Reshaping a minibinder against transcription elongation factor GreA

The surface covered by the binder was a helical face of the transcription elongation factor GreA from Paenibacillus, where leucine, valine and phenylalanine side chains lay among charged, mostly acidic ones. The binder was a helical minibinder of 78 residues. All structures and binding effects described here came from calculation, and none from experiment.

Target sequence: MNNFDMRDRILQQLVRLEESKTDFLDHFPLPAGYEERRSVAILMERYVHRLEKLLFFLTHDSGFRLNFVIIDSTVTIMNTQLNTLESYKICFPDNSEVDAGHISFLSPIGRQLLLAPIYTNVNLTVPDGECEYVVNQITFS

Starting binder sequence: SSALEELQALLDEYLKIRAEIERRSGGMSPRQQRRFRKTLRRIAKLRERIAEGEISEEEARESVEDLREEVDEELAQI

Backbone model:
Amino acid sequence: MNNFDMRDRILQQLVRLEESKTDFLDHFPLPAGYEERRSVAILMERYVHRLEKLLFFLTHDSGFRLNFVIIDSTVTIMNTQLNTLESYKICFPDNSEVDAGHISFLSPIGRQLLLAPIYTNVNLTVPDGECEYVVNQITFS
Amino acid sequence: SSALEELQALLDEYLKIRAEIERRSGGMSPRQQRRFRKTLRRIAKLRERIAEGEISEEEARESVEDLREEVDEELAQI
């Protein structure tokens, strides 16, 4: 994927996040979902801000390679205790398909992986508790 | 030069100027951030309309020129 194609895709995400913000937050309906709704609102603002900075890099650096997890990227993580690999595609909710490893950025795992930098340790809260992973690969296609 | 090429050039110029402001000031004010997001949205939506063939090439070039005038006015106020 060249930087012009990535820039166009990033712009489309920014538009969608702005226009559909309420729809995304309504995945956590009030009053019961207040805490998660607030956390997601903060995450979405951080994500938008980070994508705006990504646009600056894509405009100035023809050699730029994506090095943190974004929506529509495929991330491969390694469980550091088991030395096993898992792959997820982080996506918008309407494109999720859990059996295929396509998870919404609003899901518990998706929220924890979003913005994670490549080659860093992340502690993920999974159903079995907390596990340490390393982000091994990020691809965007 | 096509309307899409002119819009891409406008976007490149806009992002370069906003990146310079970001470097010099350490960030944008809330008002600048809101304006930035609005301008990006307008560029992105016009790009999609052109790419999907929703408007003629003549209409596209007029829309890009109008947007450039508004962007130039925005940047002149910084």

At the outset, the binder's first helix lay against target Phe4, Arg7, Leu55, Phe56, Thr59 and His60. Its second helix touched target Leu11, Gln12, Val15 and Phe56 and formed salt bridges with Asp8, Glu18, Glu19, Glu45 and Glu52. Each round edited the current lead, initially the starting binder, and was judged against it.

In round 1, p.Arg37Asn was predicted to be severely damaging. In the binder's second helix, Arg37 had formed salt bridges with target Glu45 and Glu52, whereas the variant could not be placed on the target with confidence. Asparagine is short and neutral, and probably offered neither the reach nor the charge these acids needed.

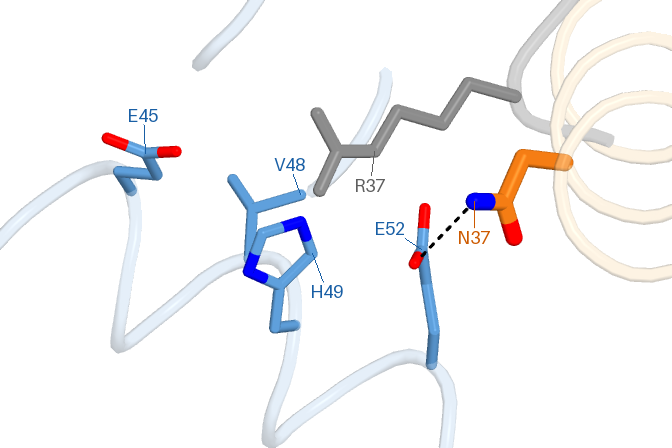
The p.Arg37Asn edit near target Glu45 and Glu52, with the old side chain in gray, the new one in orange and target residues in blue. Throughout, dashed lines are the polar contacts of just the one model drawn; a bond that most other predictions lack is treated as absent in the text.

Round 2 introduced p.Ala44Val, which was expected to enhance affinity. Alanine at this second-helix position had touched target Leu11, and valine reached Val15 as well. Although a few contacts shifted elsewhere, the likely benefit was a fuller fit against this nonpolar patch. The variant became the current lead.

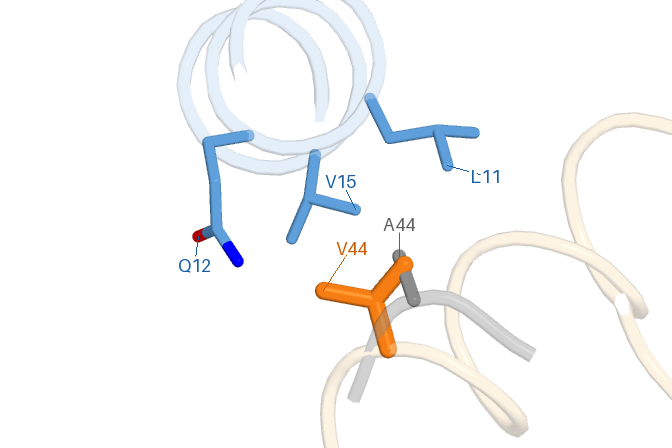
The p.Ala44Val edit beside target Leu11, Gln12 and Val15.

The p.Glu20Ser edit of round 3 was predicted to be tolerated, with little change either way. Glu20, in the binder's first helix, had only grazed target His60, and serine made no lasting contact. The position seemed peripheral, and the edit was not kept.

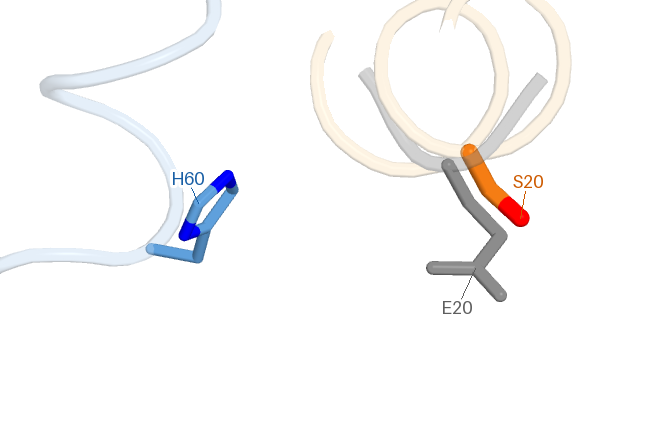
The p.Glu20Ser edit near target His60.

In round 4, p.Arg37Lys was predicted to diminish binding sharply. Lysine retained the positive charge but merely brushed target Glu18, Val48 and Glu52, and both of the arginine's salt bridges disappeared. Charge alone therefore seemed insufficient. Arginine's longer side chain and broad guanidinium group were probably needed to span target Glu45 and Glu52.

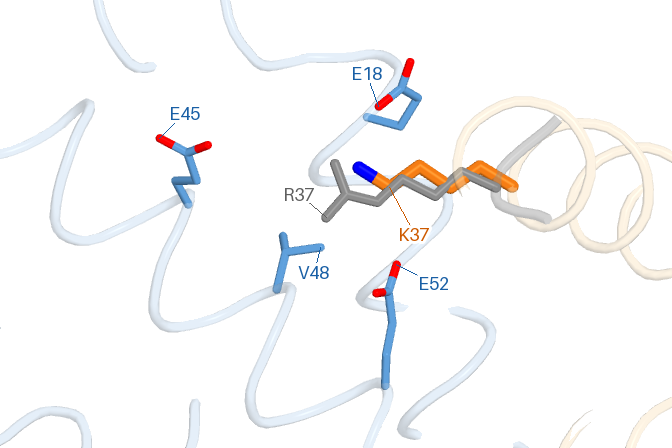
The p.Arg37Lys edit among target Glu18, Glu45, Val48 and Glu52.

Round 5 tested p.Leu40Phe, which was far inferior by the score. Binder Leu40, in the second helix, had rested on target Leu11, while phenylalanine also touched Leu14 and Val15. The added contacts did not explain the loss, though a rigid ring may have crowded a space better suited to leucine.

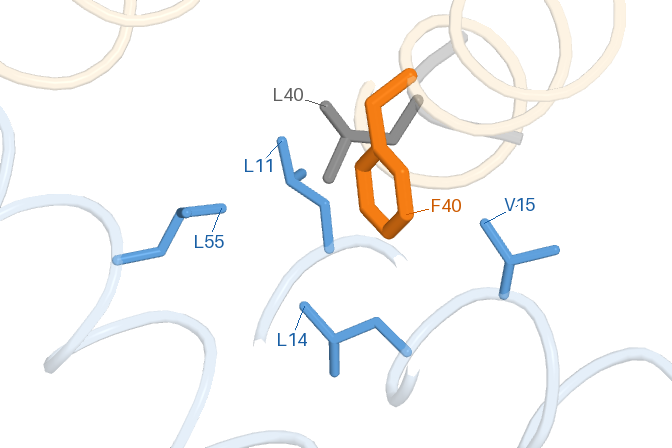
The p.Leu40Phe edit against target Leu11, Leu14, Val15 and Leu55.

The edit in round 6, p.Ala19Phe, was expected to hurt. In the current lead, first-helix Ala19 sat against target Phe56 and Thr59. Phenylalanine kept only the Phe56 contact, and binder Arg18, Glu22 and Met28 all lost their hold on that target ring. The larger side chain apparently kept its neighbours from closing around it.

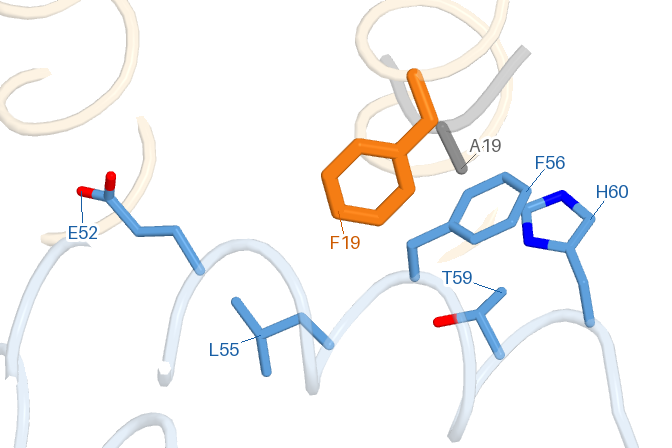
The p.Ala19Phe edit beside target Phe56, Thr59 and His60.

In round 7, p.Glu48Phe was predicted to reduce affinity. This second-helix position had touched target Gln12 in the starting complex, but neither the current lead's glutamate nor the new phenylalanine engaged the target consistently. The contacts thus offered no clear cause.

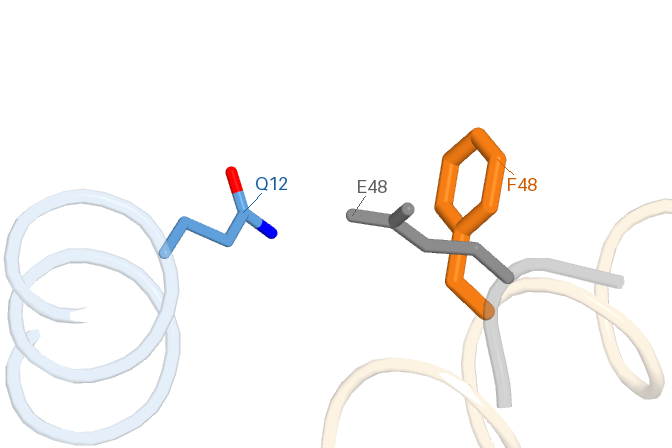
The p.Glu48Phe edit near target Gln12.

Round 8 brought p.Lys45Arg, an edit predicted to be advantageous. Lysine in the second helix had both packed against target Glu19 and formed a salt bridge with it. Arginine kept the bridge, and binder Arg41 gained contact with the same glutamate. The guanidinium group may have given a better pairing geometry, and the edit joined Val44 in the current lead.

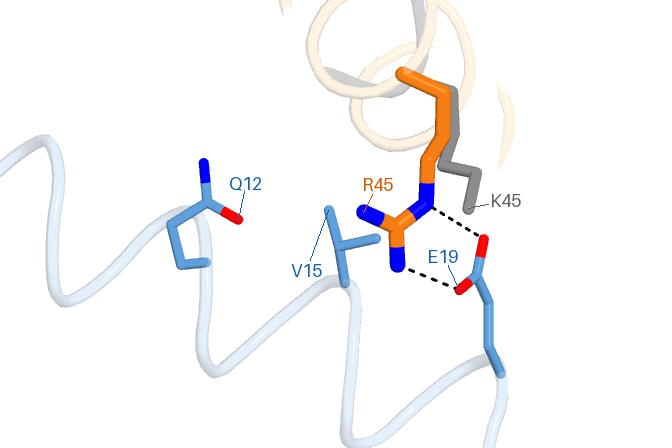
The p.Lys45Arg edit with target Gln12, Val15 and Glu19.

Round 9 combined p.Lys16Asn, p.Met28Arg and p.Arg45Gln, which together were inferior by the score. In the first helix, Asn16 formed a hydrogen bond to target His60, where lysine had just skimmed Thr59. In the loop, Arg28 gave up methionine's packing on target Phe56 for a salt bridge with Glu52. Gln45 replaced the salt bridge to target Glu19 with a hydrogen bond. The new polar contacts may not have repaid the lost packing and charge pair, but no single edit could be blamed.

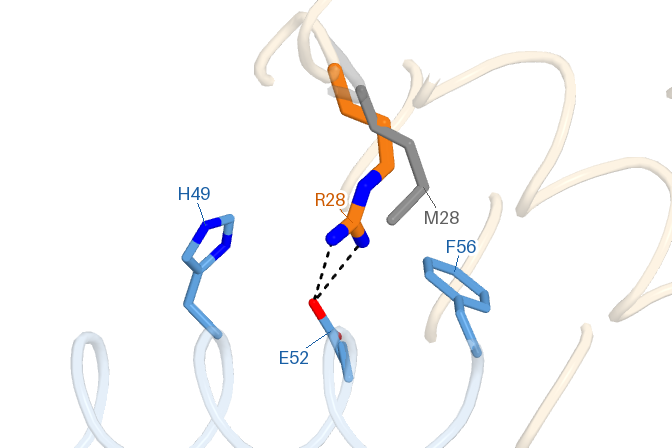
The p.Met28Arg edit near target His49, Glu52 and Phe56.

In round 10, p.Leu40Phe was applied to the lead that now carried Arg45, and it was expected to hurt considerably. As before, the ring extended leucine's contact with target Leu11 to Leu14 and Val15. The repeat supported the inference that shape mattered more here than the extent of contact.

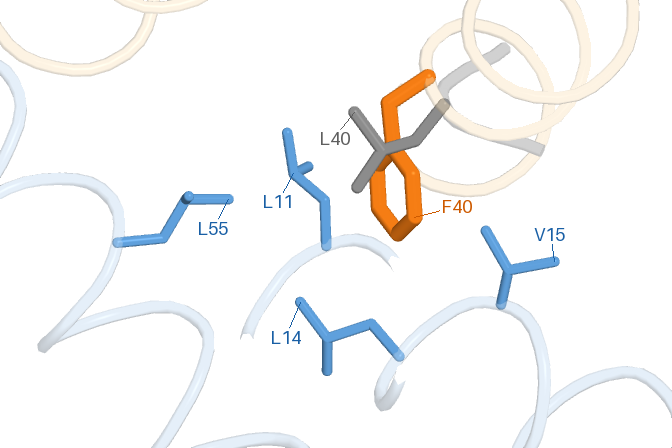
The p.Leu40Phe edit with target Leu11, Leu14, Val15 and Leu55.

Round 11 made the edit p.Arg47Tyr, for which a steep fall in affinity was predicted. Second-helix Arg47 had formed a salt bridge with target Asp8, and with tyrosine no reliable bound arrangement emerged. A neutral ring cannot supply that charge pair, which may have anchored this end of the helix.

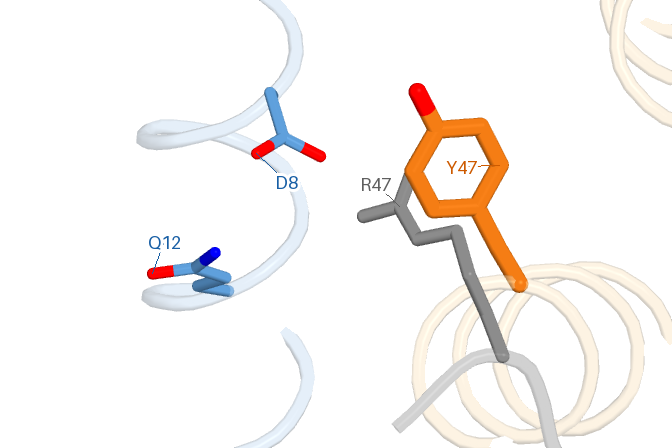
The p.Arg47Tyr edit near target Asp8 and Gln12.

The p.Ala19Trp edit in round 12 was predicted to be highly damaging. Tryptophan touched target Phe56 and His60 but lost alanine's contact with Thr59. Binder Leu15 also parted from target Leu55, and binder Met28 from Phe56. With the largest ring faring worse than phenylalanine had, the position appeared to have little spare room.

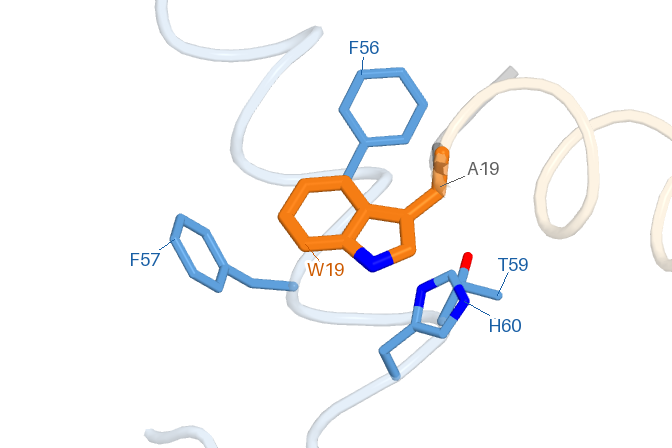
The p.Ala19Trp edit among target Phe56, Phe57, Thr59 and His60.

Round 13 joined p.Asp12Arg, p.Arg18Phe and p.Arg37Tyr, a set expected to diminish binding greatly. Binder Asp12 had paired with target Arg7, binder Arg18 had lain against Phe56, and binder Arg37 had bridged Glu45 and Glu52. The variant's placement was too uncertain to assign new contacts. Facing target Arg7 with another arginine and removing the charge at position 37 were both plausible causes, but their effects could not be separated.

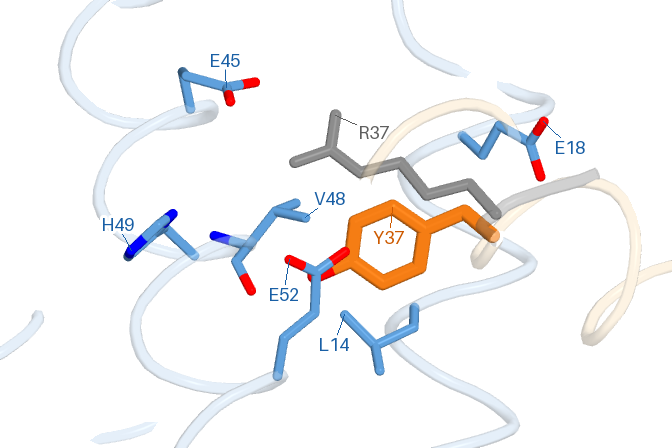
The p.Arg37Tyr edit near target Glu45, Val48 and Glu52, with the variant laid onto the earlier design's pose.

In round 14, p.Arg41Tyr was markedly inferior by the score. Second-helix Arg41 had packed against target Val15 and Glu19 while forming a salt bridge with Glu18. Tyrosine touched target Leu14 and Glu18 without that bridge. Arginine probably suited this boundary because its aliphatic stem could cover nonpolar surface while its tip met an acid.

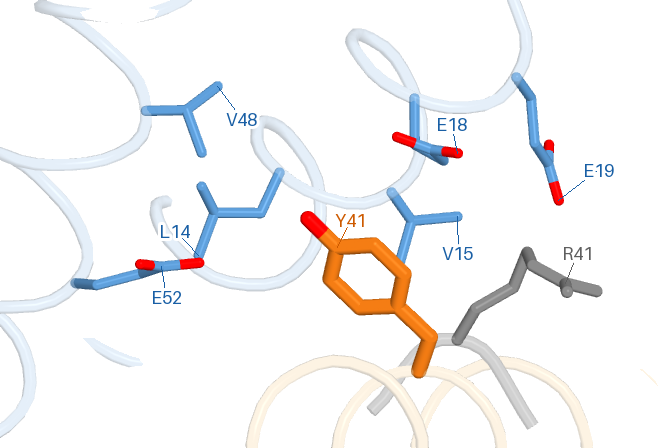
The p.Arg41Tyr edit among target Leu14, Val15, Glu18 and Glu19.

Round 15 tried p.Leu15Met, which was expected to reduce affinity. First-helix Leu15 had packed against target Arg7 and Leu55, whereas methionine touched Leu55 and Phe56. The side chain remained nonpolar, so the cost may have reflected its greater flexibility or the lost contact with target Arg7.

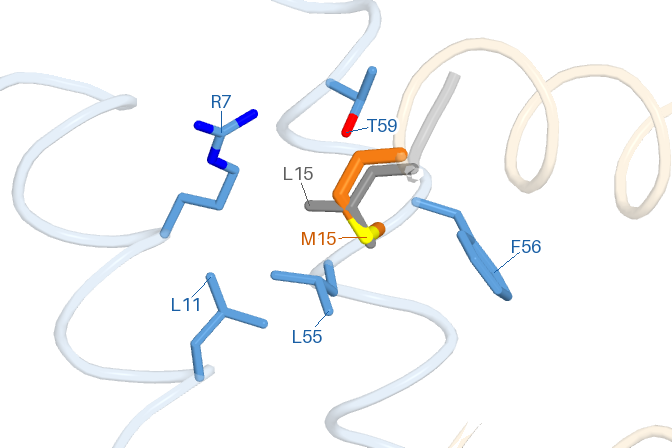
The p.Leu15Met edit near target Arg7, Leu55 and Phe56.

With p.Glu48Lys, round 16 produced a variant predicted to bind less well. Glutamate had made only glancing contact with target Gln12, and lysine had no consistent target partner. As with phenylalanine, the interface did not account for the result. The glutamate may instead have supported its own helix by pairing with nearby basic residues.

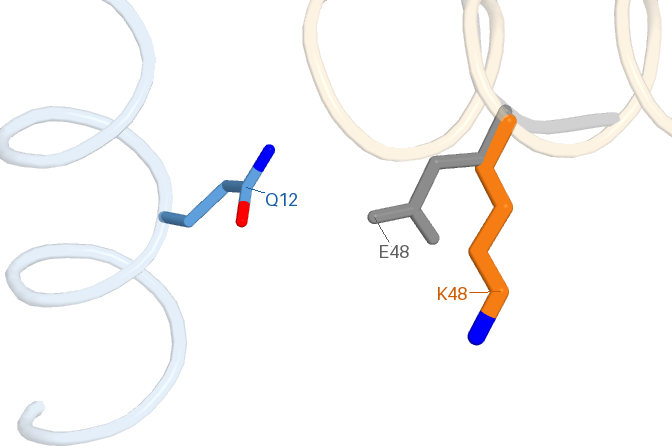
The p.Glu48Lys edit near target Gln12.

In round 17, p.Leu15Glu was predicted to diminish binding severely. Leucine's packing on target Arg7 and Leu55 gave way to a complex that could not be modelled with confidence. Although the target arginine was nearby, burying a carboxylate against nonpolar surface was probably too costly, consistent with the milder penalty for methionine.

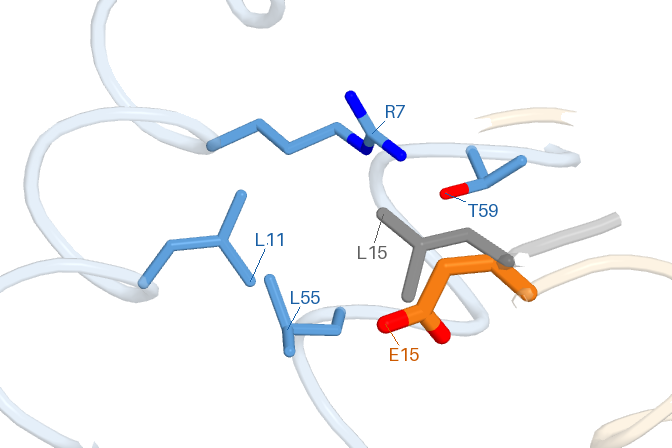
The p.Leu15Glu edit among target Arg7, Leu11, Leu55 and Thr59.

Round 18 combined p.Glu22His, p.Phe36Trp and p.Ile55Val, and the set was predicted to boost binding. First-helix His22 packed on target Phe56, as glutamate had, and binder position 55, in a loop, remained clear of the target. Second-helix Trp36 kept phenylalanine's contacts with target Glu52 and Phe56, reached Leu55, and formed a hydrogen bond to Glu52. Binder Leu40 also gained contact with target Leu14. An indole offers both a broad nonpolar face and a hydrogen-bond donor, which made tryptophan a plausible contributor, although no variant isolated it. All three edits were kept.

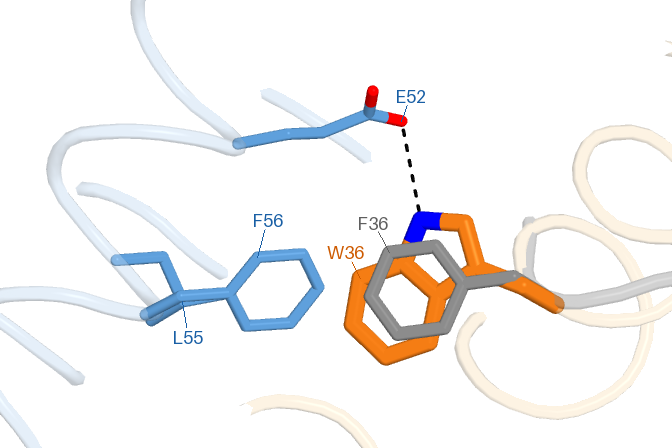
The p.Phe36Trp edit against target Glu52, Leu55 and Phe56.

This variant was the best design overall, carrying p.Glu22His, p.Phe36Trp, p.Ala44Val, p.Lys45Arg and p.Ile55Val. It was far superior to the starting binder by the score, and its interface was predicted with confidence.

Final binder sequence: SSALEELQALLDEYLKIRAEIHRRSGGMSPRQQRRWRKTLRRIVRLRERIAEGEVSEEEARESVEDLREEVDEELAQI

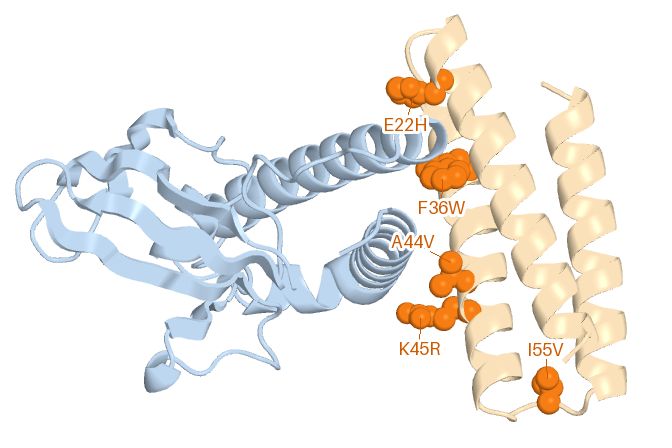
The whole final complex, with the target in pale blue, the binder in pale orange and side chains that differ from the start as orange spheres.

Overall, the predictions favored a closely fitted nonpolar centre bordered by salt bridges. Target Leu11, Leu14, Val15 and Leu55 were best served by aliphatic side chains, namely binder Leu15, Leu40 and Val44. Target Phe56 called for a small residue at binder position 19, with Arg18, His22, Met28 and Trp36 gathered around the ring, although His22 and Trp36 were favored only as part of a group. Around this centre, the predictions favored binder arginines at 37 for target Glu45 and Glu52, at 41 for Glu18, at 45 for Glu19 and at 47 for Asp8, while binder Asp12 paired with target Arg7. They argued against aromatic rings at binder positions 19, 40, 41 and 47, methionine or especially glutamate at 15, replacing Glu48 with phenylalanine or lysine, and giving up Arg37, even for lysine.